Scientist: The target is a DUF6382 domain-containing protein.

Target sequence: MWENKEFRIRLEENSMKDFEKIMLTSGECSIFIPMGFIREGSGEYGSYNCSGFAPLNSYRIERTEDALYILENVLLILKRSVEYFIDPSKVKITNETVFYNKDTGQVKIAYVPLLKEEMNLKKNLVKFIGQLKSEIRDDKENYLVEAAKYIYFHNYYLREMINKVGVLKRQVYTEENAGKS

Starting minibinder: GKELVEKLKKNADELIKIIKAGKLDEIGERVLFEVRRLLEEVLGENPKIGIALIKEYFRKIREN

In silico complex, binder last:
Amino acid sequence: MWENKEFRIRLEENSMKDFEKIMLTSGECSIFIPMGFIREGSGEYGSYNCSGFAPLNSYRIERTEDALYILENVLLILKRSVEYFIDPSKVKITNETVFYNKDTGQVKIAYVPLLKEEMNLKKNLVKFIGQLKSEIRDDKENYLVEAAKYIYFHNYYLREMINKVGVLKRQVYTEENAGKS
Amino acid sequence: GKELVEKLKKNADELIKIIKAGKLDEIGERVLFEVRRLLEEVLGENPKIGIALIKEYFRKIREN
């Protein structure tokens, strides 16, 4: 049984390219959780060193601004993933694979490659936004709906998605602070 | 062989240019696909050369 500071995620057989294994174990990939590979029985698992980080599903992200911050950082990671020869559409993006350090505010992703039939970046981002939205309790979740609409209905590059999410995050912040003066 | 390594270097250099220009569009996705394919082929033929090329790539991407 694994301990608190290690997370294991089952990998589909032959889903990881050899160069991906080299990069992800190299210590050079600051945007991904450092990982190793474990074979147990008939299965292969990614073993993720999570010191200071935990998956989103172990938190309760109830403020819309915090969810938009996390989404913005996920998009930034996806944009940078090309630097490591990672196709952004292959990155599994769920509340299980997105990791957060609440002490530093850093976001990282446990790289789990998607199968070919699962590779639809816009659809996967909209589903992830839906997961974030389901936990919101500040009555501002409409801003997450706007982010999802923008991503789903337009053929934009990651840079444009990041800019839009940033704008929405700042609007939520401004709205939150308007009643404090 | 030598032709495969040179082809990988050319495509990796093009990918670096696209990354540093801040543009990843449909053309950039094609270049990424080719670099990934060539990397696997080079690693399959000679792992030491493949690893050295990956290290050289990271050095280049980090230069100003």

All structures and binding outcomes here are computed predictions, not laboratory measurements.

Would you expect the binder substitution G22D to destabilise the complex?

Colleague: No, the complex is likely much more stable. Binder G22, in a loop, has no lasting contact with the target. Aspartate forms salt bridges with target K79 and R159, plus packing and a backbone hydrogen bond with R159. Pairing an acid with these two basic residues probably anchors the loop. This design becomes the reference, on which we build until another beats it.

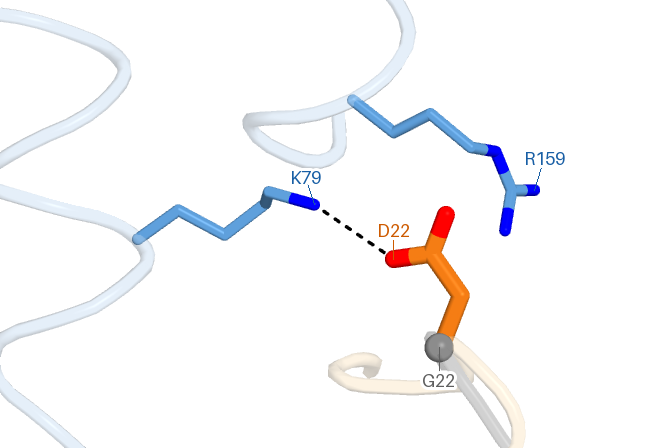
G22D beside target K79 and R159, with the old side chain gray, the new one orange and target residues blue. Throughout, dashed lines are the polar contacts of just the one model drawn; the text goes by what most predictions agree on, which may be fewer bonds.

Scientist: If we make I54M, do we lose affinity?

Colleague: No, predicted affinity is about the same. In helix 3, isoleucine touches target M23, whereas methionine reaches target F19, I22 and F85. Binder F58 gains target F85 but loses E28, and binder L15 loses target V82, so the changes may cancel. The reference keeps I54.

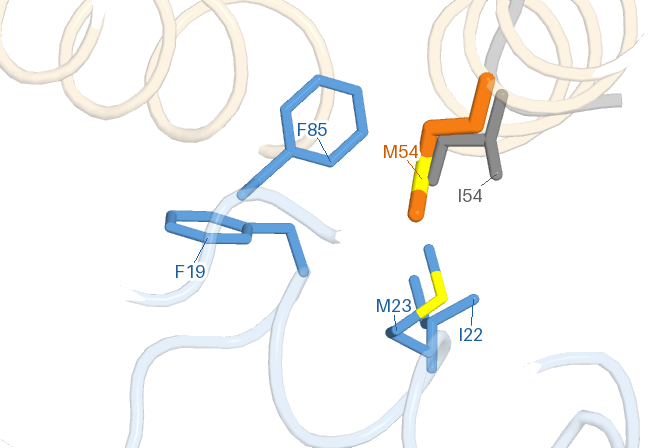
I54M with target F19, I22, M23 and F85.

Scientist: Does L39Q/I51R hurt or help binding?

Colleague: It hurts predicted binding badly. Binder L39 in helix 2 rests against target F19 and F85, and binder I51 in helix 3 grazes target I22. The variant cannot be placed reliably, but polar side chains presumably suit this hydrophobic patch poorly.

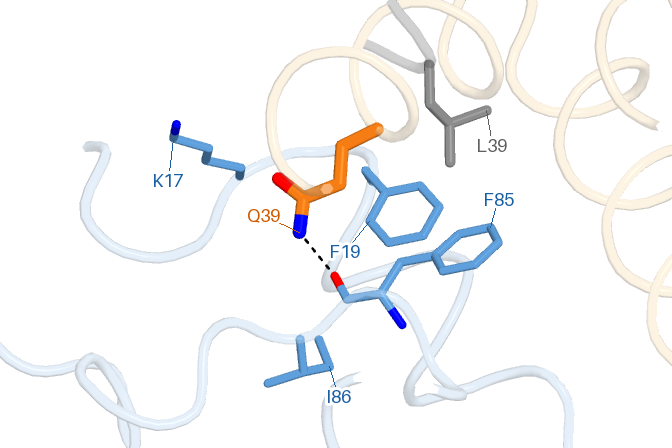
L39Q with target K17, F19, F85 and I86.

Scientist: Would you expect L15Y/D22L to destabilise the complex?

Colleague: Yes, probably severely. In helix 1, binder L15 contacts target V82 and F85, while tyrosine finds no steady partner. Leucine at 22 gives up both salt bridges and only brushes target K79 and V82. Either substitution could account for the loss.

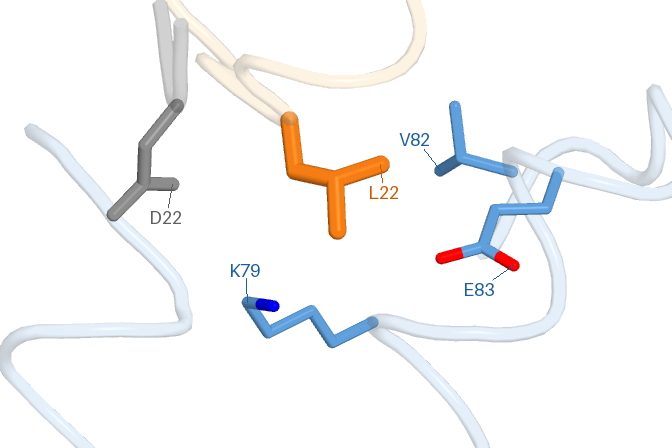
D22L with target K79, V82 and E83, the old binder overlaid on the new pose.

Scientist: If we make R36D/F58Y, do we lose affinity?

Colleague: Yes, predicted affinity falls sharply. Binder R36 in helix 2 lies against target F19 and F85, pairs with E20 and hydrogen-bonds to the F85 backbone. The short aspartate keeps only F19 of these and pairs with target K17 instead. Tyrosine at 58 retains phenylalanine's contacts with target M23, E28 and Y84, so I suspect the missing arginine more.

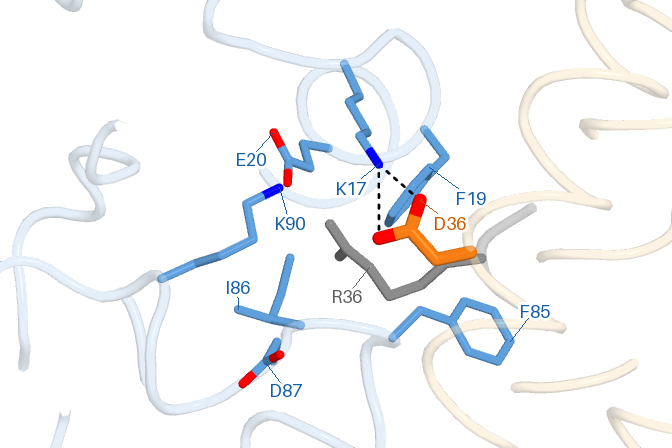
R36D with target K17, F19, E20, F85, I86, D87 and K90.

Scientist: Say whether R36E/L43W hurts or helps.

Colleague: It hurts greatly in the prediction, leaving no dependable arrangement to inspect. An acid again replaces the partner of target E20, and tryptophan may be too bulky where binder L43 meets target F19 and I22. This step cannot separate the two effects.

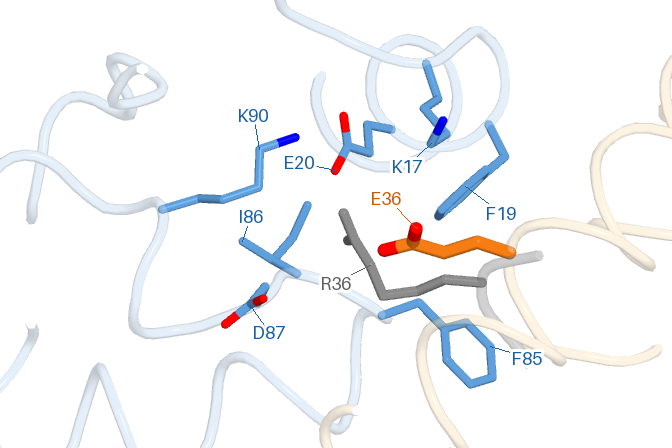
R36E with target K17, F19, E20, F85, I86, D87 and K90.

Scientist: Would I19E/I54M destabilise the complex?

Colleague: Yes, it is likely far less stable. Binder I19 in helix 1 sits against target V82 and E83. Glutamate keeps both and gains a salt bridge to target K79, but puts negative charge beside E83. Since I54M alone is about neutral, the glutamate is the likelier cause, perhaps through repulsion and poorer hydrophobic packing.

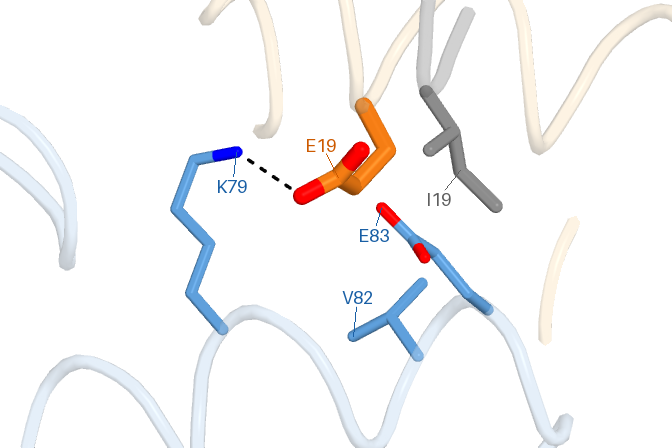
I19E with target K79, V82 and E83.

Scientist: Do we lose affinity with D22E/L32R?

Colleague: Yes, a large drop is predicted. The longer acid at 22 keeps the salt bridge to target R159 but loses K79 and the backbone hydrogen bond. At 32, in helix 2, arginine touches target V82 and F85 as leucine does, but brings charge onto a nonpolar surface. Both may contribute.

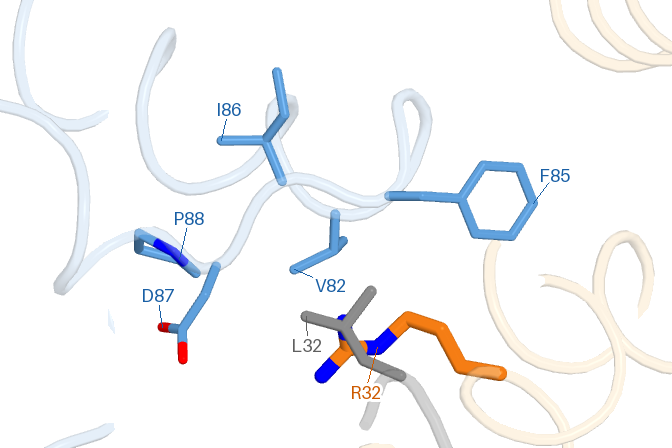
L32R with target V82, F85, I86, D87 and P88.

Scientist: Does D25L/L43F hurt or help?

Colleague: It is expected to hurt binding greatly. Binder loop residue D25 leans on target Y157, while leucine only skims Y157 and L158. Phenylalanine at 43 keeps target F19 and I22 and adds D18. A looser loop or a crowded ring might matter, but the contacts hardly explain so large a loss.

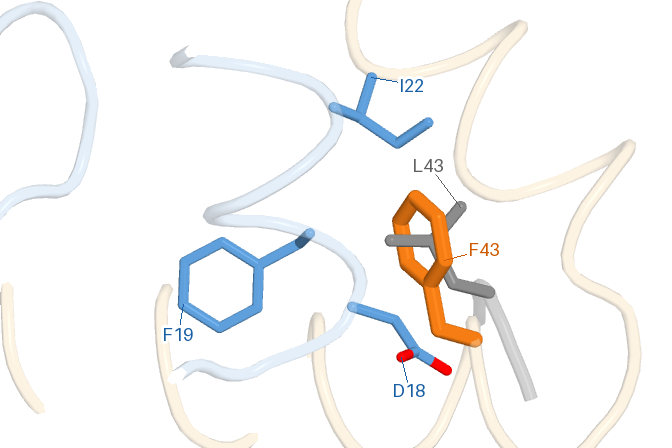
L43F with target D18, F19 and I22.

Scientist: Would you expect D22G/R62K to destabilise the complex?

Colleague: Yes, the complex is likely destabilised. Lysine at 62, in helix 3, preserves arginine's salt bridge with target E28. Glycine at 22 gives up target K79 and R159, undoing the first step, which probably explains the decline.

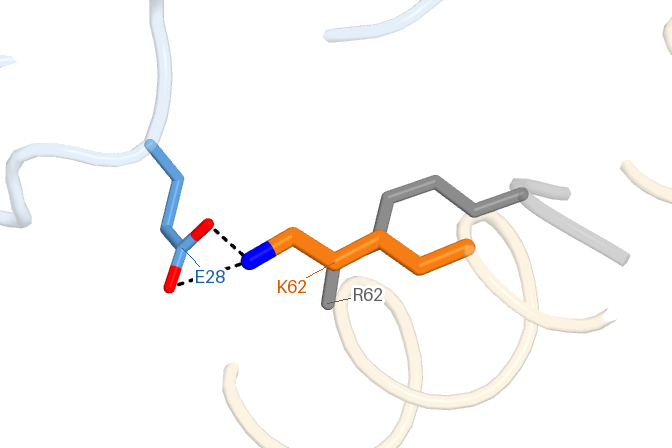
R62K with target E28.

Scientist: If we make D25E, do we lose affinity?

Colleague: Yes, computed affinity falls. Both acids contact target Y157, so the contacts offer no clear reason. The reference still carries only G22D.

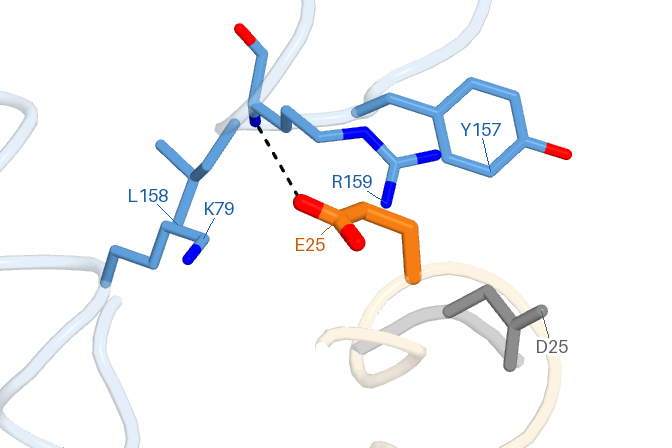
D25E with target K79, Y157, L158 and R159.

Scientist: Say whether L32F/F58L hurts or helps.

Colleague: It helps predicted binding. Phenylalanine at 32 keeps target V82 and F85 and extends to D87, while leucine at 58 still meets target M23, E28 and Y84. Binder E40 also gains a salt bridge with target K17. The broader ring at 32 may cover the surface better, though neither substitution is tested alone. Both enter the reference.

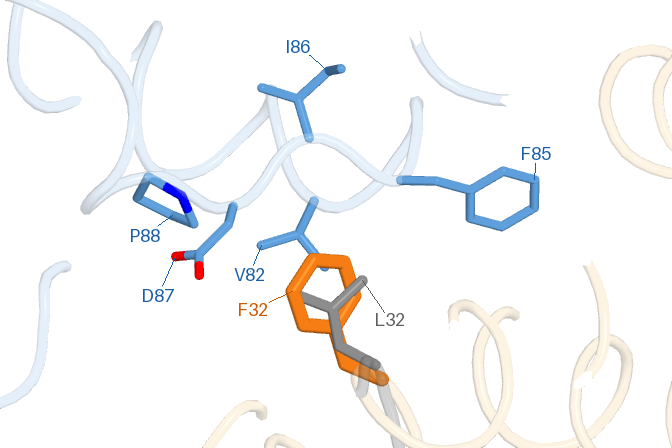
L32F with target V82, F85, I86, D87 and P88.

Scientist: Would L15I/Y57E destabilise the complex?

Colleague: Yes, likely by a wide margin. Isoleucine at 15 keeps leucine's contact with target F85. Binder Y57 in helix 3 lies against target E83 and F85 and hydrogen-bonds to the E83 backbone, whereas glutamate scarcely reaches F85. Trading that ring for an acid near another acid seems the greater cost.

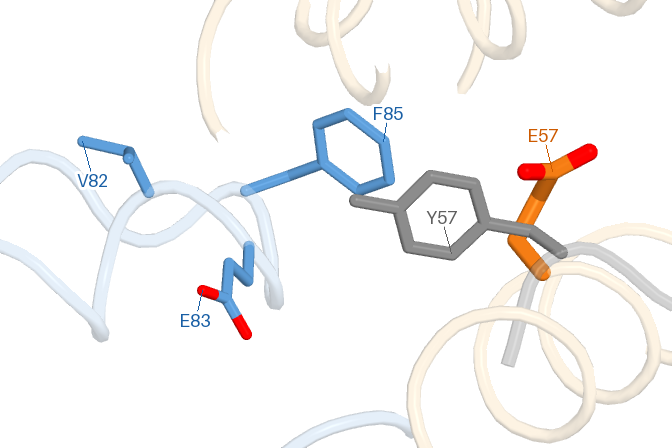
Y57E with target V82, E83 and F85.

Scientist: If we make I54M/Y57F, do we lose affinity?

Colleague: No, we are predicted to gain it. Methionine keeps isoleucine's contacts with target I22 and M23 and adds F19 and F85. Phenylalanine loses the hydrogen bond but stays against target E83 and F85, suggesting that the ring matters more than the hydroxyl. I54M is neutral in the earlier reference, so the gain may come from Y57F or from methionine's changed surroundings. Both join the reference.

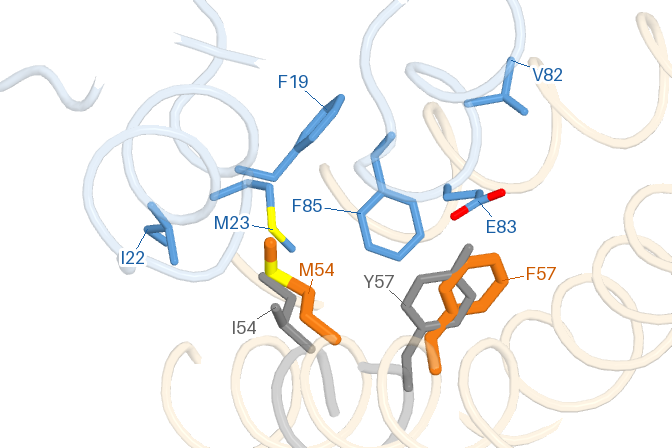
I54M/Y57F with target F19, I22, M23, V82, E83 and F85.

Scientist: Does I61V hurt or help?

Colleague: Neither, according to the prediction. Both side chains touch target E83 from helix 3, so isoleucine's extra carbon appears dispensable. The reference keeps I61.

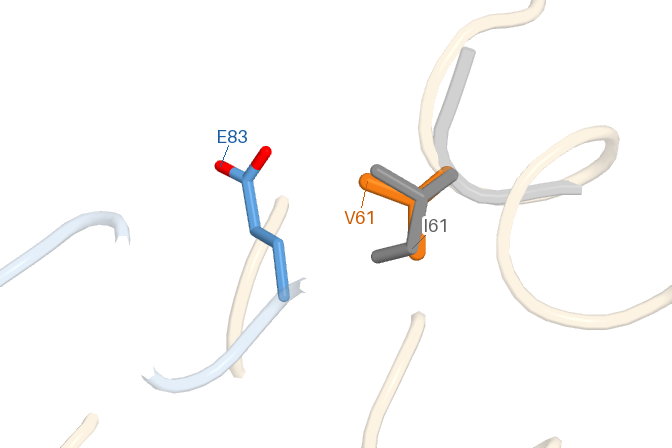
I61V with target E83.

Scientist: Would you expect F32M to destabilise the complex?

Colleague: No, stability likely stays about the same. Binder F32 now spans target V82, F85, I86 and D87. Methionine trades F85 and I86 for target P88, and binder L15 regains target V82, which may compensate. The reference keeps F32.

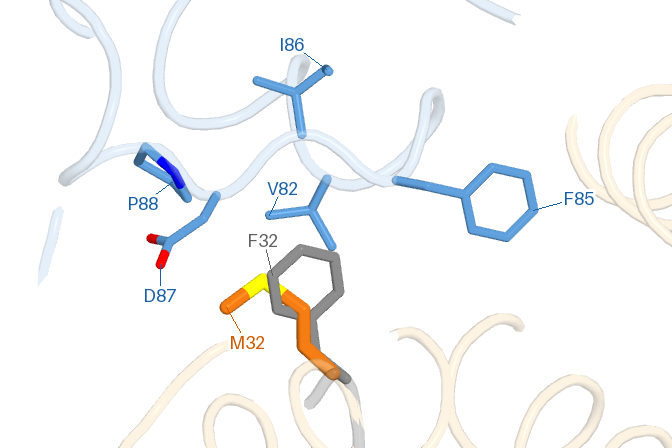
F32M with target V82, F85, I86, D87 and P88.

Scientist: Which design is best overall?

Colleague: The one carrying G22D/L32F/I54M/Y57F/F58L. It is predicted to bind far better than the start, with a confidently modelled interface.

Final sequence: GKELVEKLKKNADELIKIIKADKLDEIGERVFFEVRRLLEEVLGENPKIGIALMKEFLRKIREN

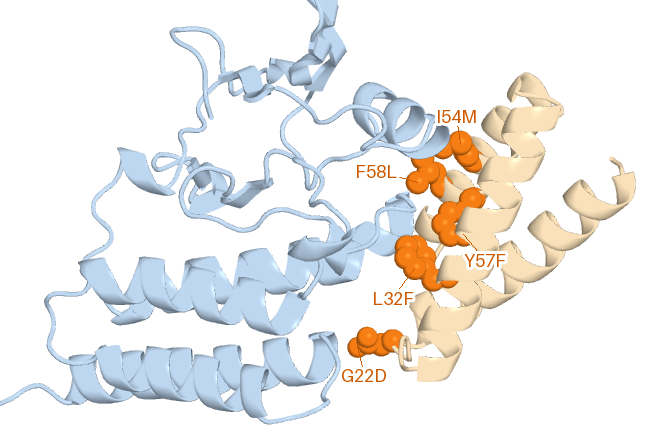
The final complex, target pale blue and binder pale orange, with side chains that differ from the start as orange spheres.

Scientist: What does this target want from a binder?

Colleague: The predictions favor hydrophobic cover over target F19, I22, M23, V82 and F85. The binder supplies it with I19, L39 and L43, phenylalanine or methionine at 32, methionine at 54, an aromatic ring at 57 and leucine at 58. At 61, isoleucine and valine serve about equally.

Around that patch, they favor matched charges: aspartate at binder 22 for target K79 and R159, arginine at 36 for target E20, and a basic residue at 62 for target E28. Aspartate at 22 has the clearest support, since it is introduced alone. At binder 25, aspartate is preferred to glutamate.

They disfavor acids at binder 19, 36 and 57, polar or charged replacements at 32, 39 and 51, and large rings at 15 and 43. Those warnings come from paired substitutions, so the blame on any single position remains an inference.